A nanobody against an OST-HTH/LOTUS domain, mutation by mutation

A loop proline, with its rigid, nonpolar ring, is the most distinctive residue at this site on the target, an OST-HTH/LOTUS domain-containing protein from Acetobacterium. The binder is a 116-residue nanobody. All structures and outcomes here are computational predictions, not measurements.

Target sequence: MIRNITSEKNGSSQKDIQLKKELIQSFQLIVSENADPSGWANLGLVGSQIAQKHPTFKSKNYGYAKLRSLLEALNLFDIEVRKTANSKNPEALIRNKPQLKVKNAGL

Starting nanobody: QVQLQESGGGLVQAGGSLRLSCAASGNISSTYTMGWYRQAPGKEREFVAGIKGDRTAYADSVKGRFTISRDNAKNTVYLQMNSLKPEDTAVYYCAALPRYYTDFYWGQGTQVTVSS

The predicted pose of the binder on its target:
């Protein structure tokens, strides 16, 4: 069976490469493992953990100059800049978006 | 899989107190992140309080008024709500995030209504 795929080709600028499901899940796990009880983690720490666990990953390979821009584009995270009690400078924080499903969906 | 059942909601006058309970199926390990969220009509569900091990966190709007706690022997998480305000009126949901999971398990919710 041939999949119906409509694609626009160019040599460099078309982003038709998706992140692997396993890599996205790894990003989500890194966020949740580093989060405090409110679900927020330091984005710098998350970024360092991503680099450590995935040394060949570069956000630039997906057309994003910065990791933060890639993470925003995935639409799976909330990112905020806050002044925290442990820092004189504002810090970027990240959390997994809460998934709100219909109750008792059981599916 | 974790099943969560909230109780203790109801109608209370402003300035009053309520204690919510969240009974969990199975043992909730200290590695679980347990929390309370709330949702008022027409608004997004928002974080209220959380506990993971011996660490706690609170939304700014409830700090000093609400206290989250855990009783491991009863496999239950509590939210003590003091000095209640009409703005606290919402459905309150218990949430559990086991270690190595990315999605919360949610309870069915319990209504808290604070009258002026």

Numbering runs sequentially along each chain, not by an antibody scheme. Target residues are always marked as such; all others are the binder's.

At the start, Thr33 in CDR1, framework Phe47, and Lys52, Arg55 and Ala57 in CDR2 surround the proline, target Pro37. CDR3 lies along the preceding helix, from target Gln28 to Glu33, and also reaches target Gln99. Each mutant is made from, and compared with, the best design so far, called the incumbent.

1. A57V+R99Y+Y101F changes Ala57, which touches target Pro37; Arg99, which forms a salt bridge with target Glu33; and Tyr101, whose backbone hydrogen-bonds to target Ser32. Which is predicted to bind more tightly, mutant or incumbent? Result: The incumbent, by far. The mutant cannot be placed reliably on the target. Losing the salt bridge may contribute, but no mutation can be singled out.

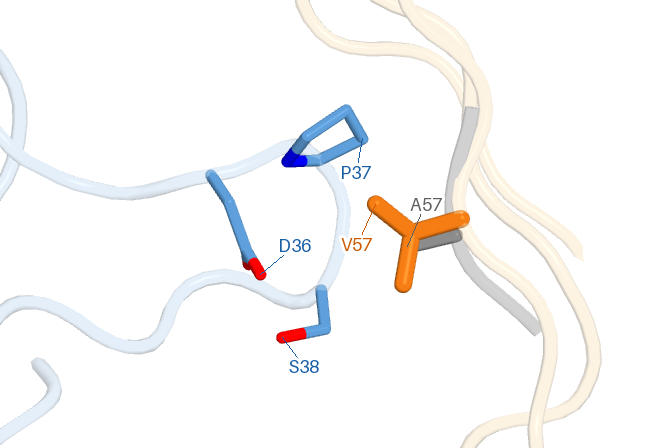
A57V is shown near target Asp36, Pro37 and Ser38, with the old side chain gray, the new one orange and target residues blue. Throughout, dashed lines are the polar contacts of just the one model drawn; the text follows the consensus of the predictions, so the two can differ.

2. I28F+A57G+F104G removes the Ala57 methyl from beside target Pro37 and changes Ile28 (CDR1) and Phe104 (CDR3), neither in steady contact with the target. Does it help or harm predicted binding? Result: It harms it greatly, and no dependable binding mode emerges. The new glycines may make their loops too flexible.

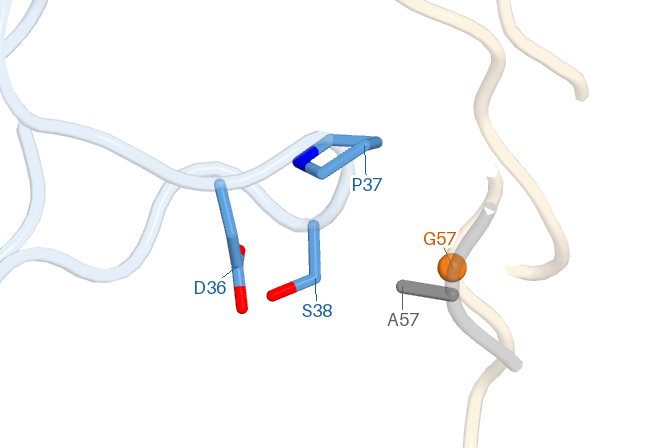
A57G is shown with target Asp36, Pro37 and Ser38.

3. T33I puts a larger, nonpolar side chain in CDR1, where threonine rests against target Pro37. Does the prediction favour or disfavour it? Result: It favours it, and this mutant becomes the incumbent. Ile33 touches target Ala35 as well as Pro37, probably covering this nonpolar patch more fully. The binder also shifts: Leu97 meets target Ser32, the Thr102 backbone hydrogen-bonds to target Asn96, and Tyr100 loses its packing against target Glu33.

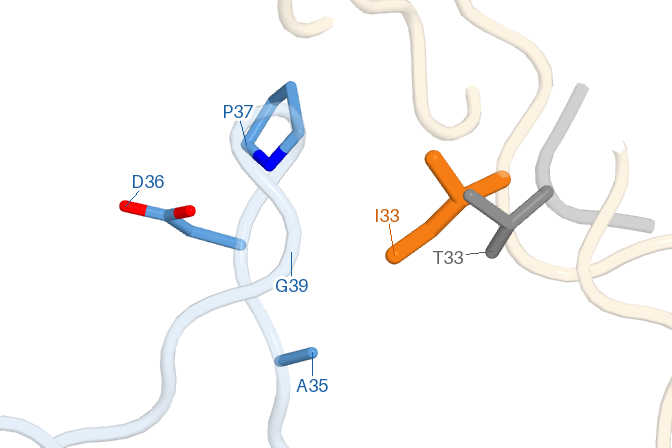
T33I is shown with target Ala35, Asp36, Pro37 and Gly39.

4. A57S+Y101N+T102I alters Ala57, against target Pro37; Tyr101, bonded through its backbone to target Ser32; and Thr102, which contacts target Gln28, Leu29 and Asn96. Good or bad for modelled binding? Result: Good, and all three mutations join T33I in the incumbent. Ser57 and Asn101 keep their predecessors' contacts, while Ile102 stays against target Gln28 and Leu29 but loses the backbone bond to target Asn96. As the binder shifts again, Arg55 gains target Asp36 and Leu97 draws away from target Ser32. Isoleucine plausibly suits the target's leucine better than threonine does, though the gain belongs to the whole set.

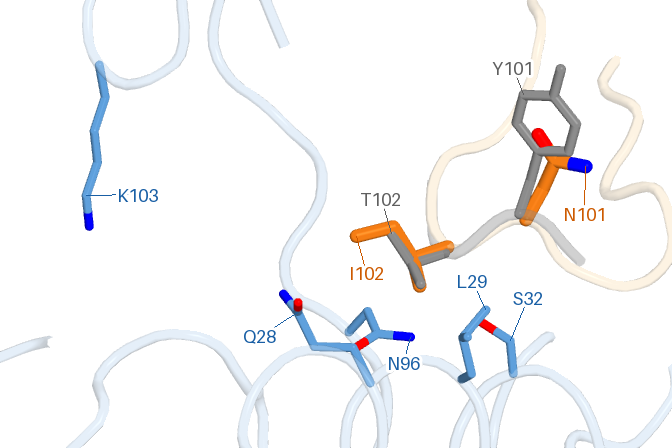
T102I and Y101N are shown with target Gln28, Leu29, Ser32 and Asn96.

5. I102H puts an imidazole ring where isoleucine lies against target Gln28 and Leu29. Is the mutant or the incumbent expected to hold the target more tightly? Result: The incumbent, by a wide margin. His102 still touches target Gln28 but loses target Leu29, suggesting that a flat, polar ring cannot replace aliphatic packing on this helix.

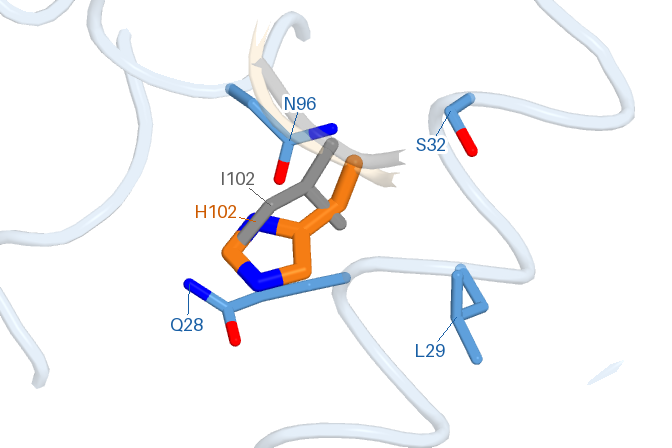
I102H is shown with target Gln28, Leu29, Ser32 and Asn96.

6. I33A+L97S+I102T shrinks Ile33, on target Ala35 and Pro37; Leu97, which grazes target Ser32; and Ile102, on target Gln28 and Leu29. Put plainly, is predicted binding helped or harmed? Result: Severely harmed, with no trustworthy model of the complex. Stripping hydrophobic surface from CDR1 and CDR3 together is a likely cause.

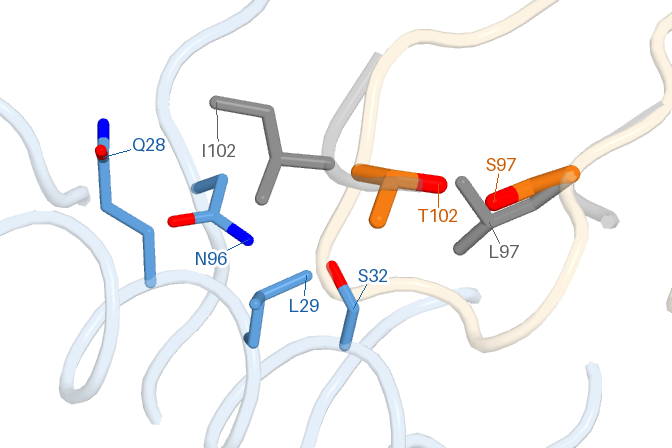
I102T and L97S, laid onto the incumbent's pose, are shown with target Gln28, Leu29, Ser32 and Asn96.

7. D103E lengthens the CDR3 aspartate that touches and hydrogen-bonds to target Gln99. Is it expected to favour binding or disfavour it? Result: Neither, it seems, and Asp103 stays. Glu103 touches target Gln99 without the hydrogen bond, and Arg55 loses target Asp36. That hydrogen bond may be worth little, perhaps because water can replace it.

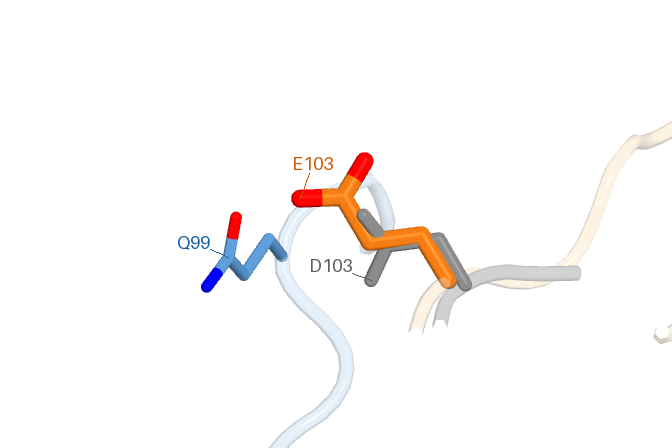
D103E is shown with target Gln99.

8. I51Y+K52V+S57H reworks CDR2 around target Pro37, which Ile51 skims and Lys52 and Ser57 lie against. In the incumbent, Lys52 also hydrogen-bonds to the backbone of target Glu33 and Ala35. Good or bad for computed binding? Result: Very bad; the mutant finds no convincing position. Valine cannot make lysine's side-chain hydrogen bonds, and the added rings may crowd the loop.

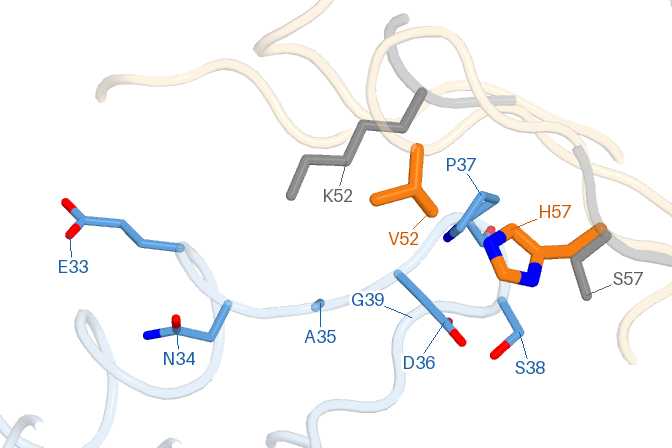
K52V and S57H, laid onto the incumbent's pose, are shown with target Glu33 through Gly39.

9. G50P replaces a CDR2 glycine in marginal contact with target Pro37. Which should bind more tightly in the model, mutant or incumbent? Result: The incumbent, by far, and the mutant's placement is uncertain. Proline restricts the backbone and removes its amide hydrogen, which could distort the surface that receives the target loop.

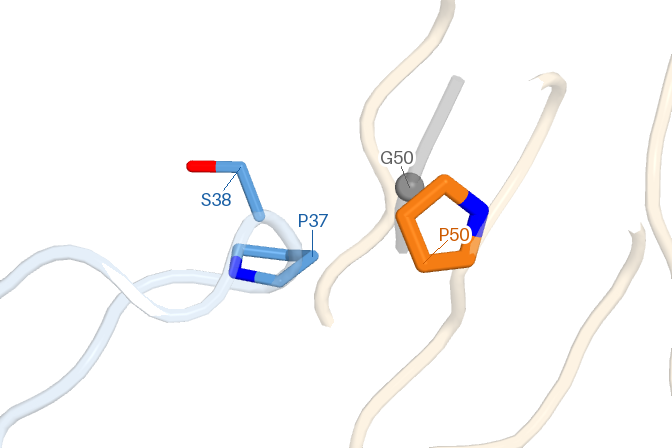
G50P is shown with target Pro37 and Ser38.

10. I33T+R55L+T56V changes Ile33, on target Ala35 and Pro37; Arg55, on target Asp36 and Pro37; and Thr56, which only brushes that proline. Does it help or harm expected binding? Result: It harms it. Thr33 loses target Ala35, whereas Leu55 and Val56 keep the earlier contacts. Reversing the favourable T33I is the likeliest cause, although removing a positive charge beside target Asp36 could contribute.

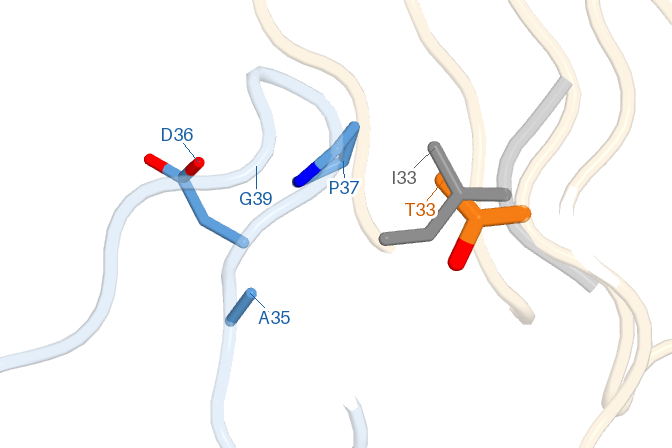
I33T is shown with target Ala35, Asp36, Pro37 and Gly39.

11. K52F+I102V+D103L replaces Lys52, bonded to the backbone of target Glu33 and Ala35; Ile102, on target Gln28 and Leu29; and Asp103, bonded to target Gln99. Does the model favour or disfavour it? Result: It strongly disfavours it and yields no reliable complex. Lost hydrogen bonds and a shorter reach toward the target helix may both matter.

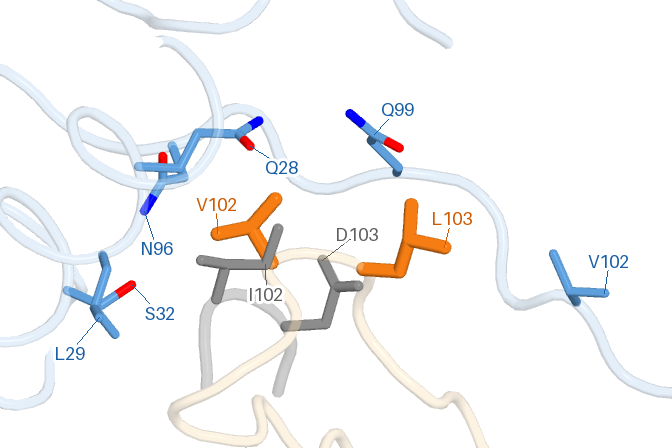
I102V and D103L are shown with target Gln28, Leu29, Asn96 and Gln99.

12. D103N removes the charge from the aspartate bonded to target Gln99 while keeping its shape. Good or bad for predicted binding? Result: Neither good nor bad, so the incumbent stands. Asn103 only grazes target Lys97 and Gln99, and Arg55 loses target Asp36. A negative charge here appears dispensable.

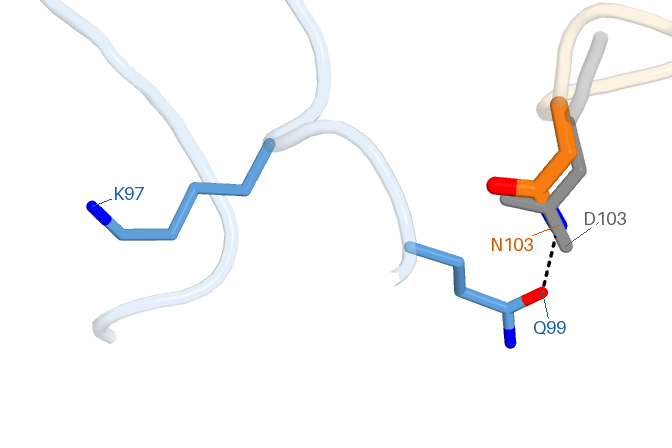
D103N is shown with target Lys97 and Gln99.

13. L97R places a long, charged side chain at the base of CDR3, where leucine scarcely reaches target Ser32. Which has the tighter predicted binding, mutant or incumbent? Result: The incumbent, by a long way; the mutant has no well-defined binding mode. Leucine's slight contact does not explain this. It may support the shape of CDR3, or arginine may simply not fit.

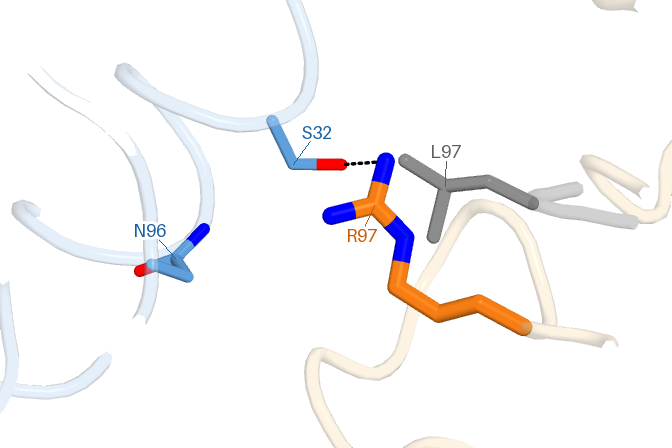
L97R is shown with target Ser32 and Asn96.

14. K52F+Y100K+N101A changes Lys52, bonded to the backbone of target Glu33 and Ala35; Tyr100, which in the incumbent leans on target Glu33; and Asn101, whose backbone bonds to target Ser32. Is modelled binding helped or harmed? Result: Greatly harmed. Phe52 loses lysine's hydrogen bonds and hardly meets target Pro37, Lys100 merely brushes target Leu29, and Arg55 loses target Asp36. Ala101 keeps the backbone bond. New contacts from Arg45 to target Leu100 and from Arg99 to target Glu33 apparently cannot offset the losses.

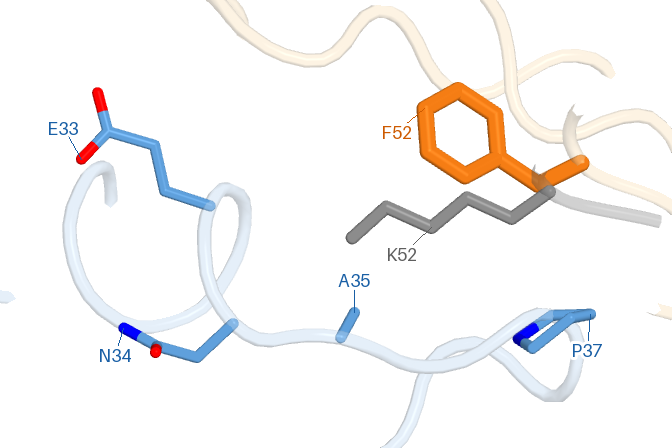
K52F is shown with target Glu33, Asn34, Ala35 and Pro37.

15. T56V swaps a hydroxyl for a methyl on a CDR2 residue at the fringe of target Pro37. Is it predicted to favour binding or disfavour it? Result: Neither, it seems, and Thr56 stays. Val56 is equally peripheral, which points to the other mutations as the source of mutant 10's decline.

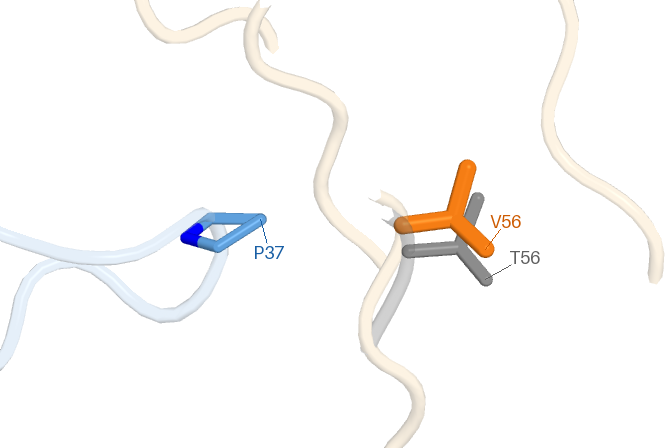
T56V is shown with target Pro37.

16. G50K adds a long, positive side chain where glycine just reaches target Pro37. Good or bad for expected binding? Result: Very bad, with no credible placement on the target. Lysine probably takes up space that the target loop needs.

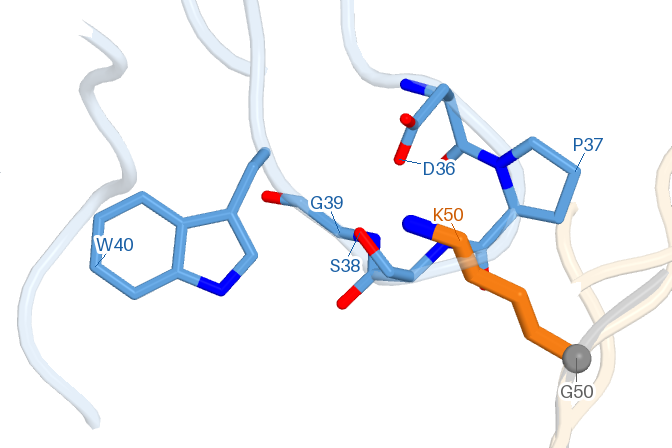
G50K, laid onto the incumbent's pose, is shown with target Asp36 through Trp40.

17. T56R brings bulk and charge to the threonine position that skims target Pro37. Which is computed to bind more tightly, mutant or incumbent? Result: Neither; they look equivalent, and the incumbent is kept. Arg56 remains marginal, while Arg55 loses target Asp36. Position 56 probably faces mostly toward solvent.

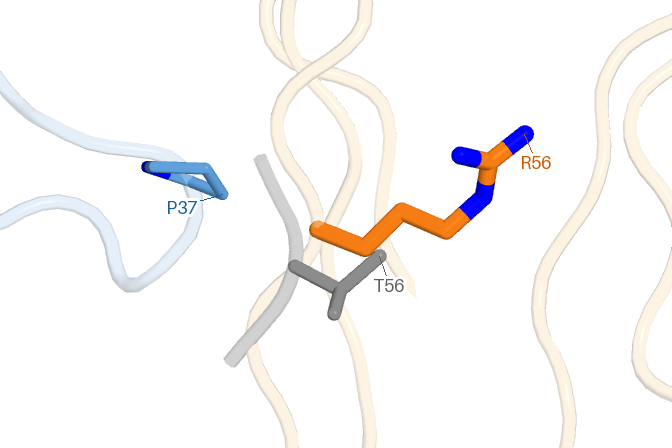
T56R is shown with target Pro37.

18. I51V trims a carbon from a CDR2 residue in faint contact with target Pro37. Does it help or harm predicted binding? Result: Neither, really, so Ile51 remains. Val51 makes the same faint contact, and its similar branched shape likely preserves the local fold.

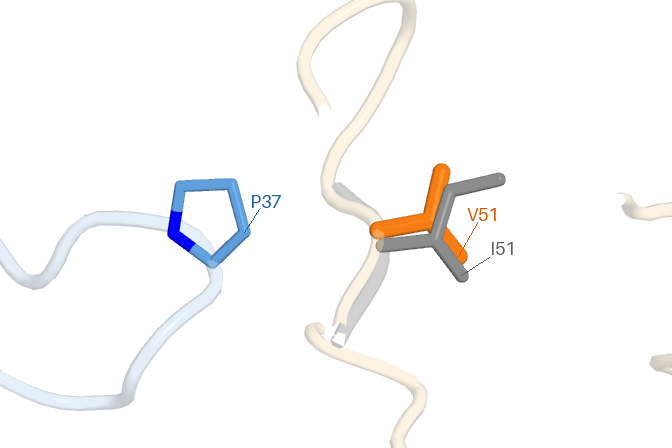
I51V is shown with target Pro37.

19. G50L+K52A+Y100P alters Gly50, close to target Pro37; Lys52, which touches that proline and bonds to the nearby target backbone; and Tyr100, against target Glu33. Does the prediction favour or disfavour it? Result: It strongly disfavours it, and the bound arrangement is unresolved. Crowding at position 50, lost hydrogen bonds and a proline kink in CDR3 are all possible causes.

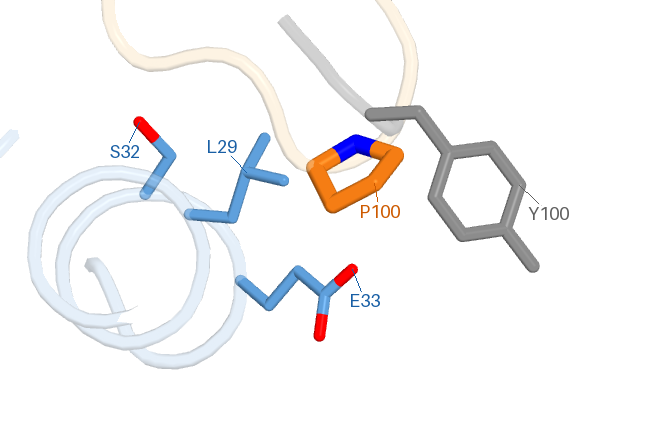
Y100P, laid onto the incumbent's pose, is shown with target Leu29, Ser32 and Glu33.

The best design overall is mutant 4, which carries T33I+A57S+Y101N+T102I. Its predicted binding is far better than the starting nanobody's, though confidence in the modelled interface is only moderate.

Final nanobody: QVQLQESGGGLVQAGGSLRLSCAASGNISSTYIMGWYRQAPGKEREFVAGIKGDRTSYADSVKGRFTISRDNAKNTVYLQMNSLKPEDTAVYYCAALPRYNIDFYWGQGTQVTVSS

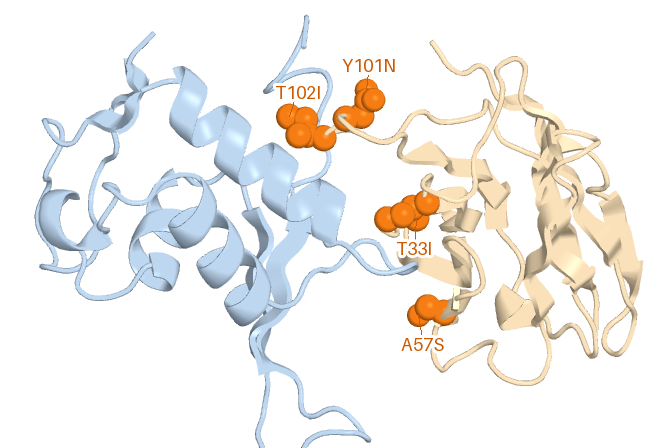
The whole final complex is shown with the target pale blue, the binder pale orange and the side chains that differ from the start as orange spheres.

Against this target, the predictions favour branched, nonpolar side chains on two patches: Ile33 on target Ala35 and Pro37, and Ile102 on target Gln28 and Leu29. In single mutations, isoleucine outperforms threonine at position 33 and far outperforms histidine at 102. Phe47, Arg55 and a small residue at 57 help enclose the target's proline, while Tyr100 rests on target Glu33 and the backbone of residue 101 bonds to target Ser32.

The predictions also favour keeping Lys52 as a hydrogen-bond donor to the backbone of target Glu33 and Ala35. Every mutant lacking it fares far worse, although each carries other mutations too. There is latitude, without predicted gain, for valine at 51, valine or arginine at 56, and glutamate or asparagine at 103. The changes to avoid are smaller or more polar residues at 33 and 102, proline or a large side chain in place of Gly50, and arginine in place of Leu97, even though those last two positions hardly contact the target.